Designing a nanobody against a TfoX N-terminal domain-containing protein

The target was a TfoX N-terminal domain-containing protein from Actinomycetes.

Target sequence: MAYDEDLAGRVRESLGGVPDVTEKRMFGGLAFLVGGAMAVAVSGSGGLMVRCAPAVADQLVERDGVARMVMQGRELAGWVLVDPAVLHDEPGMDEYVAAGLAAARAA

Starting nanobody, numbered sequentially along the chain: EVQLVESGGGLVQPGRSLTLSCAASGFTISTAMVGWYRQAPGKQRELVAAIDFGGTNYADSVKGRFTISRDNAKNSIYLQMNSLRPEDTALYYCAALDLDRFKEYWGQGTQVTVSS

Here is the predicted structure of the unmutated complex.
């Protein structure tokens, strides 16, 4: 039961320079909190969970490899799930992390 | 106001089975990630089994022996533990992450002791 440590390292680097970042293991994954609020998480089932405002989520899910997070057939308006396959370059990673950071700061 | 209450622990002989139950109140488990953790004496707490958006996950030490499940109608989470070994002796905790509220909840724990 393990999360993708390379992906976690890339998220950590993208958050380098952001004050008050903490990490918390959860359900086989790793959550990144900013100011005590969850921003993004590397899922134990694969992918990057990104907290985002509903309007931002509506835009992001039109991209290849980005979907609304679904639990038991119900969409969660405050989250998207990003496939690691579309996180292979830095501008992509930084954009999704920035969305999570913005949502955590607005919380 | 949110509670997770575990039950079903006890003293059992090696090779026997137990079912742990966790009743949730104050939130709906259907939109939560849920799991069972355990902590043996002198060891760090470890994830045993989880259900998230991608399915079920198990620690290697319990694969094939333990099964996590949930019953959304009863707002409850279960851990079926078969072929129990002395090494499974631990305090077992139910846990949930409510993704709508961004909050993690923990039960008080139920003791499982596997011994002759």
């Amino acid at each position: 039961m393990a999360y993708d440590e390379d992906l976690a390292g890339r998220v950590r680097e993208s958050l380098g320079g952001v004050p008050d970042v903490t990490e918390k293991r959860m359900f086989g994954g790793l959550a990144f909190l900013v100011g005590g609020a969850m921003a993004v998480a590397v899922s134990g089932s694969g992918g990057l969970m990104v907290r985002c405002a509903p309007a931002v989520a509506d835009q992001l899910v039109e991209r290849d490899g980005v979907a609304r997070m679904v639990m038991q057939g119900r969409e969660l308006a405050g989250w998207v799930l990003v496939d690691p396959a579309v996180l292979h370059d830095e501008p992509g990673m930084d954009e999704y992390v920035a969305a999570g950071l913005a949502a955590a700061r607005a919380a | 106001e949110v509670q997770l209450v575990e039950s079903g622990g006890g003293l059992v002989q090696p090779g026997r089975s137990l079912t742990l139950s966790c009743a949730a109140s104050g939130f709906t488990i259907s939109t939560a990630m849920v799991g069972w953790y355990r902590q043996a004496p002198g060891k760090q707490r470890e994830l045993v089994a989880a259900i998230d958006f991608g399915g079920t996950n198990y620690a290697d030490s319990v694969k094939g022996r333990f099964t996590i499940s949930r019953d959304n109608a009863k707002n409850s989470i279960y851990l079926q533990m078969n072929s129990l070994r002395p090494e499974d002796t631990a305090l077992y905790y139910c846990a949930a992450l409510d993704l709508d509220r961004f909050k993690e909840y923990w039960g008080q724990g139920t003791q499982v002791t596997v011994s002759s």

All structures and binding effects described here were computed, and none was measured.

The first mutant carried Asp100→Asn in the binder's CDR3 loop, where the aspartate only grazed the target's Leu76. This variant was predicted to bind more strongly than the starting design. Asn100 hydrogen-bonded to the target's Trp79 and, through its backbone, to Arg51. An amide can donate hydrogen bonds as well as accept them and is easier to bury than a carboxylate, which may explain the gain. The mutant became the template, the design on which further replacements were made.

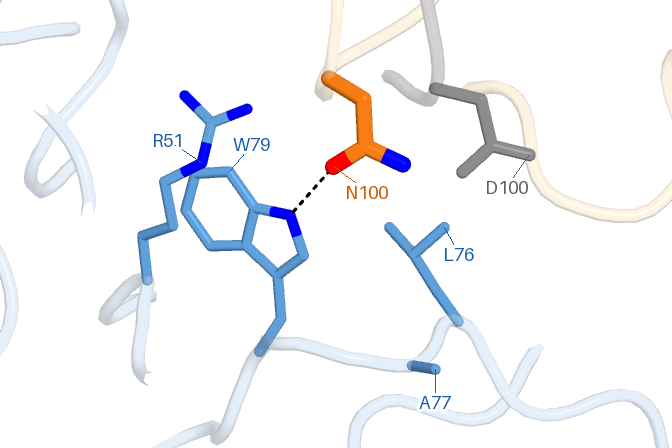
Asp100→Asn near the target's Arg51, Leu76 and Trp79, with the old binder laid onto the new pose, the old side chain gray, the new one orange and target residues blue. The close-ups each come from a single predicted structure, whose polar contacts are dashed; some don't hold up in repeat predictions, and the text doesn't count them.

Next came Gly54→Ala/Leu99→Val. Gly54, in CDR2, lay loosely beside the target's Ser43, Ser45, Gly46 and Leu81, while Leu99, in CDR3, rested against Met38, Leu76 and Trp79. The computed binding call was a gain. Ala54 now pressed on Ser45 and Leu81, and Val99 kept the leucine's partners. Either the added methyl group or the more compact valine could have improved the fit, and both entered the template.

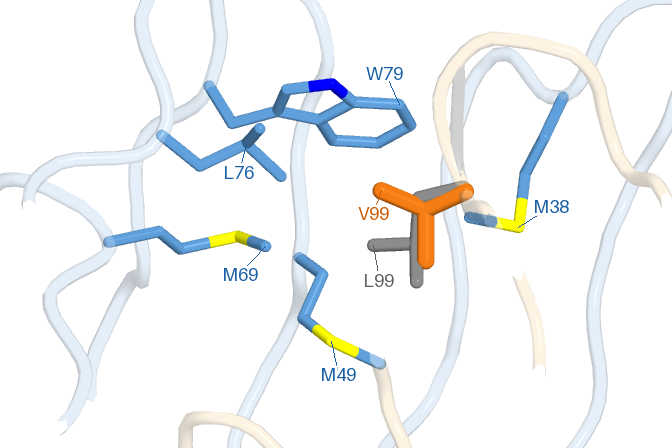
Leu99→Val among the target's Met38, Leu76 and Trp79.

Ser30→Tyr/Leu97→Phe replaced a CDR1 serine that hydrogen-bonded to the target's Arg74 and a CDR3 leucine lying against Met26 and Phe27. Owing to this pair, the modelled complex weakened greatly. Tyr30 reached Gln72 but lost the hydrogen bond, and Phe97 reached Met38 while the binder's Val99 lost touch with it. The rings may have crowded their neighbors, though neither could be blamed alone. Both were dropped.

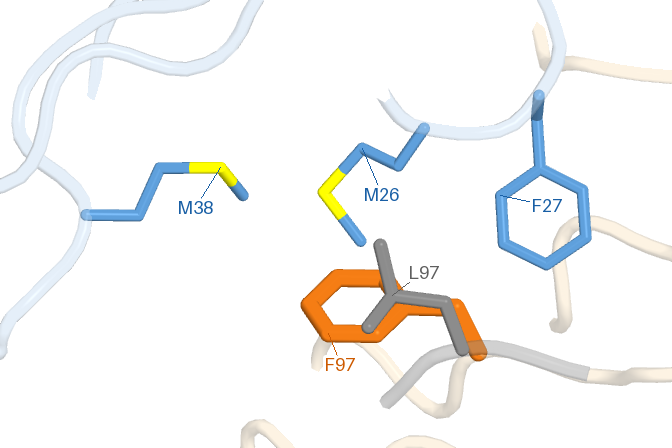
Leu97→Phe beside the target's Met26, Phe27 and Met38.

Met33→Ile altered a CDR1 residue that touched the target's Met26, Phe27 and Met49. The variant was predicted to be a stronger binder than the template. Ile33 gave up Met26 but held Phe27 and Met49, and the binder's Thr31 gained contact with the target's Leu76. A stiffer, branched side chain may have covered this greasy patch with less flexibility to lose on binding. Ile33 was carried forward.

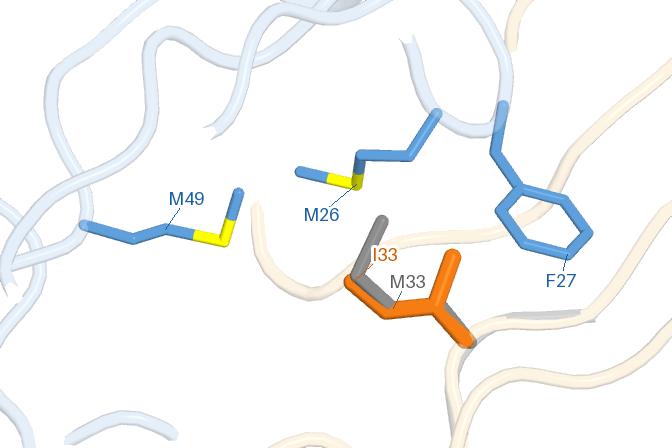
Met33→Ile beside the target's Met26, Phe27 and Met49.

Ala54→Gly removed the methyl group resting on the target's Ser45 and Leu81. The predicted call was essentially no change. Glycine only brushed that surface, while the binder's Asp52 gained a hydrogen bond to the backbone of the target's Gly44. The methyl thus seemed dispensable, pointing to Val99 as the likelier source of the earlier paired gain. The template kept Ala54.

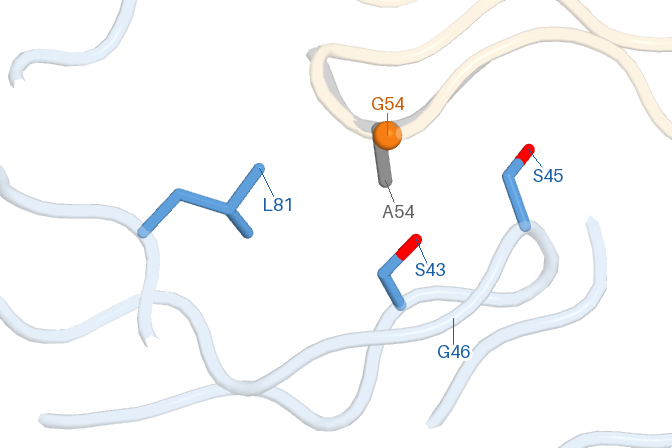
Ala54→Gly near the target's Ser43, Ser45, Gly46 and Leu81.

Phe53→Ile/Thr56→Asp changed CDR2, where Phe53 lay against the target's Met69, Val70, Met71 and Leu76, and the Thr56 backbone hydrogen-bonded to Ser45. With these replacements, the computed complex became much weaker. Ile53 traded Val70 and Leu76 for Ser43, Met49 and Leu81, Asp56 found no lasting partner, and the binder's Thr31 came away from the target. Losing the ring, adding a charge or both could have been responsible. Neither replacement was kept.

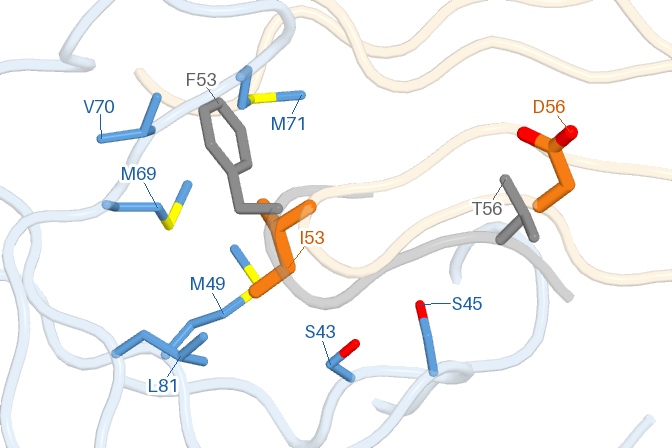
Phe53→Ile/Thr56→Asp with the target's Ser43, Ser45, Met49, Met69 and Met71.

Phe53→Trp put a larger ring where phenylalanine met the target loop running from Met69 to Leu76. This variant was predicted to bind about as well as the template. Trp53 kept the same partners. Elsewhere, the binder's framework gained backbone hydrogen bonds to the target's Gln72, while CDR1 lost contact with Arg74 and Met49. The site apparently accommodated the extra bulk without rewarding it, and Phe53 stayed.

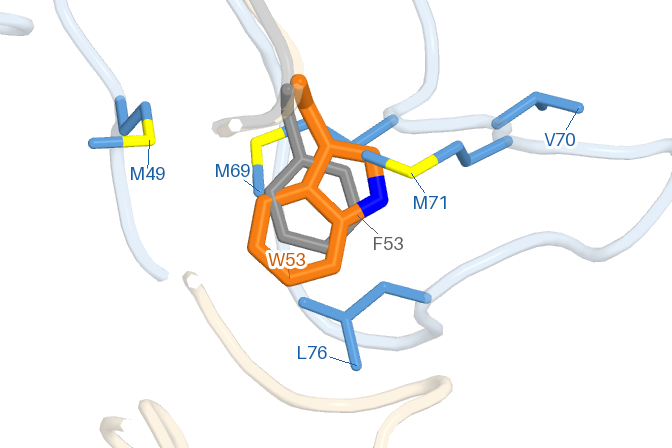
Phe53→Trp against the target's Met69, Val70, Met71 and Leu76.

Phe53→Arg exchanged the same ring, surrounded by the target's methionines, valine and leucine, for a flexible, positively charged side chain. The computed call was a large loss. Arg53 touched Met49, Met69 and Leu76 but not Val70 or Met71, and the binder's Ile51 and Arg70 also let go of Met71. Placing a charge in such oily surroundings was probably costly. The template was unchanged.

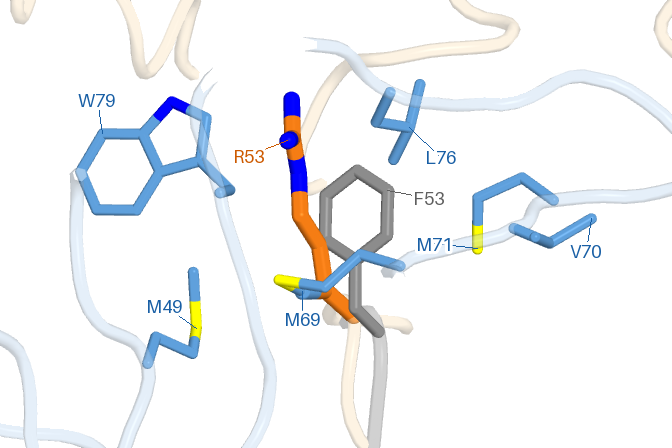
Phe53→Arg among the target's Met49, Met69, Met71 and Leu76.

Phe53→Tyr added just a hydroxyl to the ring facing the target's Met69, Val70, Met71 and Leu76. The modelled complex held together about as before. Tyr53 preserved those contacts, although the binder's Thr31 slipped off Leu76. As with tryptophan, the aromatic face seemed to be what counted. The template retained phenylalanine.

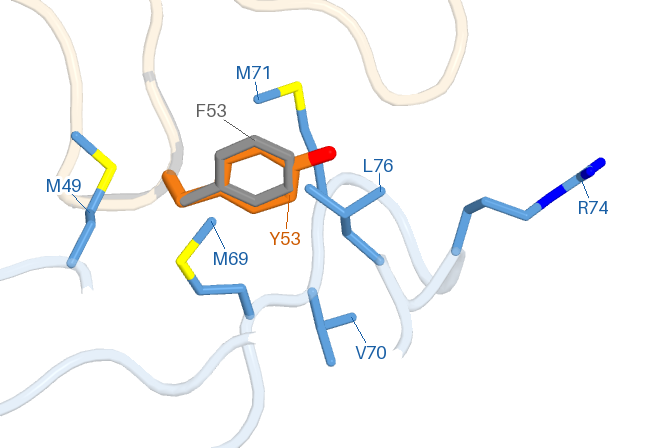
Phe53→Tyr against the target's Met69, Val70, Met71 and Leu76.

Thr31→Gly/Ala32→Met changed neighbors in CDR1. Thr31 leaned on the target's Arg74 and Leu76, and Ala32 scarcely reached Met71. In predicted binding, the variant was much the same as the template. Gly31 only skimmed Leu76, and Met32, despite its length, still made little contact with Met71. The threonine's contacts were probably not essential, unless the two replacements offset each other. Neither was adopted.

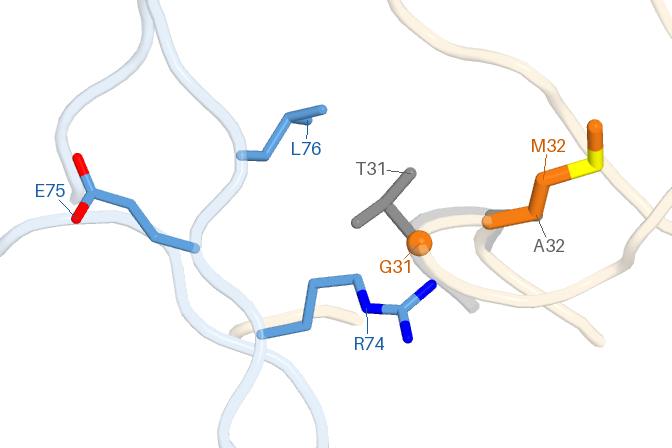
Thr31→Gly/Ala32→Met near the target's Arg74, Glu75 and Leu76.

Phe53→Leu put a nonaromatic, hydrophobic side chain in place of the ring on the target's Met69 to Leu76 loop. The predicted call was a loss. Leu53 picked up Met49 and Trp79 but left Val70, and the binder's Ile33, Ile51 and Ala54 lost their hold on Met49, Met71 and Ser45, respectively. Greasiness alone appeared insufficient, perhaps because a flat ring better supported the packing around it. Phe53 remained.

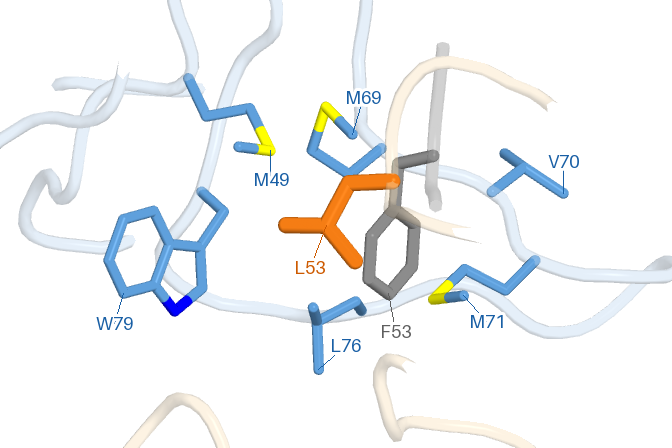
Phe53→Leu among the target's Met49, Met69, Val70, Met71 and Trp79.

Gly35→Phe introduced a bulky ring at the end of CDR1, where glycine had made only glancing contact with the target's Phe27. Owing to this replacement, the complex was predicted to weaken sharply. No reliable bound arrangement emerged, so there were no new contacts to read. Plausibly, the ring filled space that Phe27 needed. The template kept its glycine.

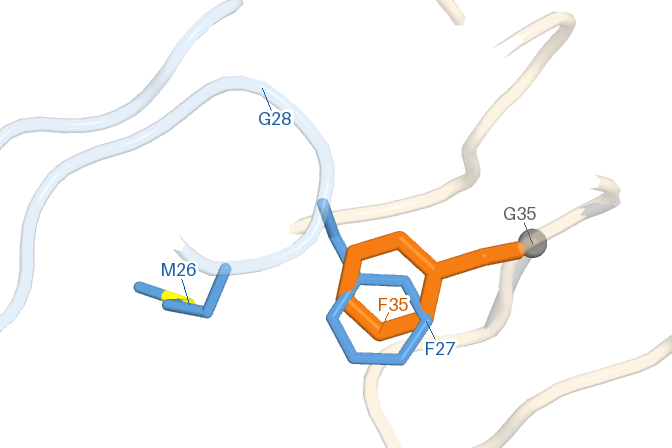
Gly35→Phe laid onto the template's pose, near the target's Met26, Phe27 and Gly28.

Asp52→Ser/Asn100→Gln altered polar residues in CDR2 and CDR3. Asp52 hydrogen-bonded to the target's Ser43, and Asn100 to Trp79 and, by its backbone, Arg51. The variant was predicted to be a weaker binder than the template. Ser52 bonded to Ser45 instead, while Gln100 kept the asparagine's bonds, added another to the backbone of the target's Ala77 and touched Leu76. The binder's Thr31 lost Leu76, but overall the contacts did not readily explain the decline. The pair was set aside.

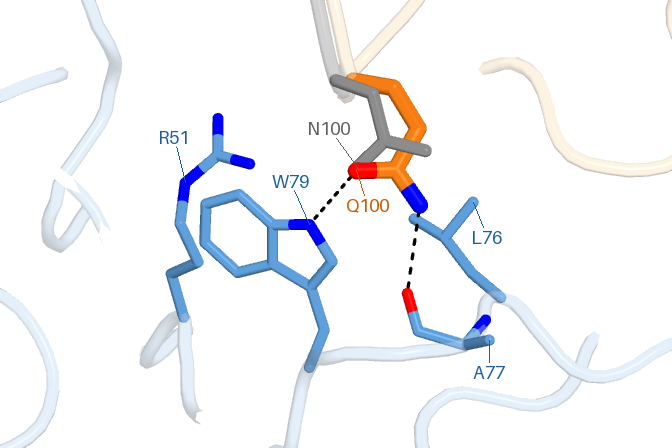
Asn100→Gln with the target's Arg51, Leu76, Ala77 and Trp79.

Ile33→Met/Asn100→Glu restored methionine where isoleucine touched the target's Phe27 and Met49, and put an acid where asparagine bonded to Arg51 and Trp79. The computed call was a heavy loss. Glu100 formed a salt bridge with Arg51 but lost the asparagine's hydrogen bonds, and Met33 exchanged Met49 for Met26. Both replacements ran against earlier gains, so both may have contributed. The salt bridge did not rescue the mutant, and the template stood.

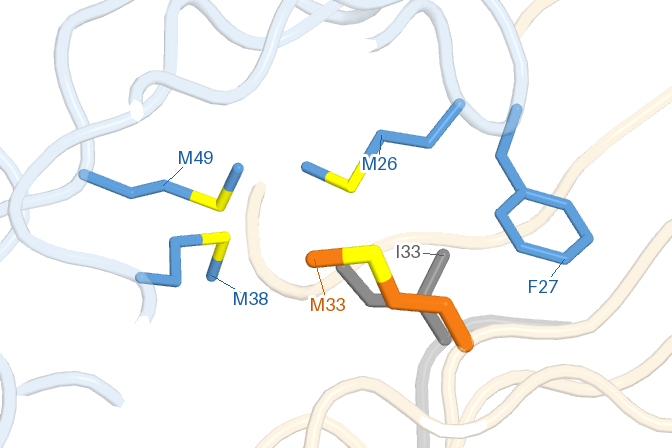
Ile33→Met beside the target's Met26, Phe27, Met38 and Met49.

Asn57→Asp/Ala96→Arg placed charges at a CDR2 residue resting on the target's Gly44 and a CDR3 residue just within reach of Phe27. As a result, the modelled complex weakened considerably. Asp57 touched the target's Met1 instead, Arg96 gained no real grip, and the binder's Tyr37 lost its hydrogen bond to the Phe27 backbone. A disturbance around Phe27 was a plausible cause, though it could not be assigned to either replacement. Both were discarded.

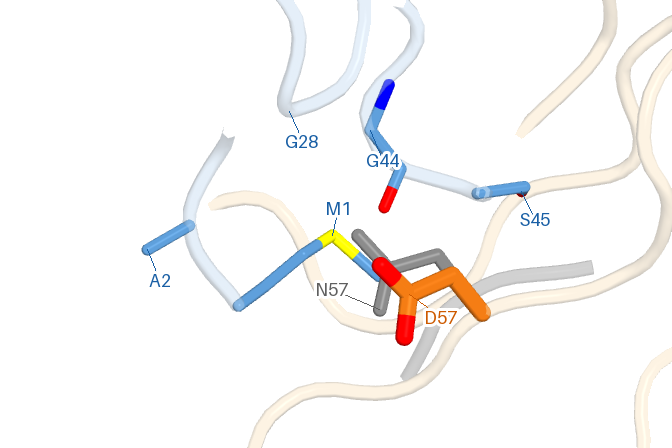
Asn57→Asp near the target's Met1, Gly28, Gly44 and Ser45.

Val99→Leu/Asn100→Met changed adjacent CDR3 residues, the valine nestled against the target's Met38, Leu76 and Trp79, and the asparagine bonded to Arg51 and Trp79. This variant was expected to bind more weakly than the template. Leu99 missed Met38, and Met100 lay against Leu76 without the hydrogen bonds. Extra hydrophobic bulk seemed a poor trade for those interactions, and the pair was not kept.

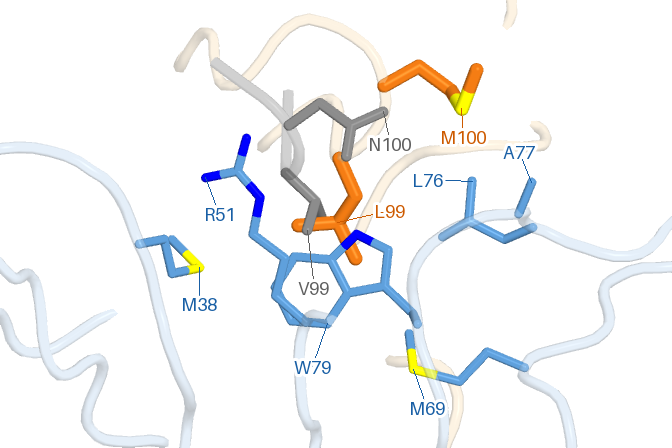
Val99→Leu/Asn100→Met with the target's Met38, Arg51, Leu76 and Trp79.

The best design overall was the template carrying Met33→Ile/Gly54→Ala/Leu99→Val/Asp100→Asn. It was predicted to bind far better than the starting nanobody, and its interface was modelled with confidence.

Final sequence: EVQLVESGGGLVQPGRSLTLSCAASGFTISTAIVGWYRQAPGKQRELVAAIDFAGTNYADSVKGRFTISRDNAKNSIYLQMNSLRPEDTALYYCAALDVNRFKEYWGQGTQVTVSS

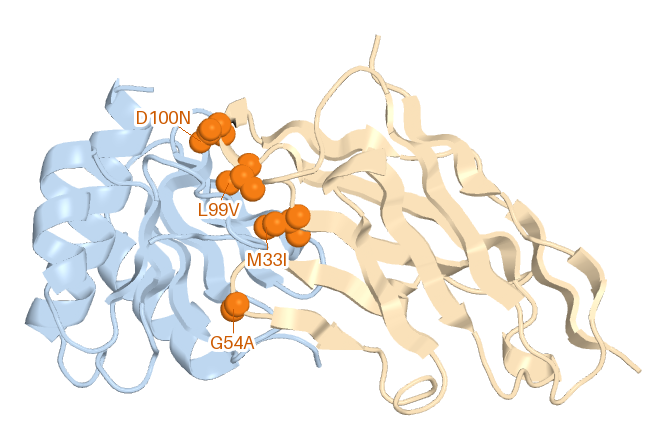
The whole final complex, with the target pale blue, the binder pale orange and the side chains that differ from the start shown as orange spheres.

The predictions favored a binder that surrounded the target's Phe27 without crowding it. The binder's Ile33, Tyr37, Leu47, Ala50, Ala95 and Leu97 formed that hydrophobic cradle, with Tyr37 also hydrogen-bonding to the Phe27 backbone. Isoleucine did better than methionine at position 33, and glycine far better than phenylalanine at 35. Against the target's Met69 to Leu76 loop, they favored an aromatic ring at binder position 53, where phenylalanine, tyrosine and tryptophan served about equally.

In CDR3, the predictions favored a neutral, hydrogen-bonding asparagine at position 100, facing the target's Arg51 and Trp79, and probably a compact valine at 99. Binder position 54 accepted alanine or glycine, and positions 31 and 32 tolerated a joint change.

The clearest things to avoid were arginine or leucine at binder position 53, a large ring at 35 and an acid at 100. Rings at 30 and 97, new charges at 56, 57 and 96, and serine at 52 with glutamine at 100 were also disfavored, though only as parts of paired replacements. Throughout, a new contact or salt bridge was no guarantee of better predicted binding, especially when existing packing or hydrogen bonds were lost along the way.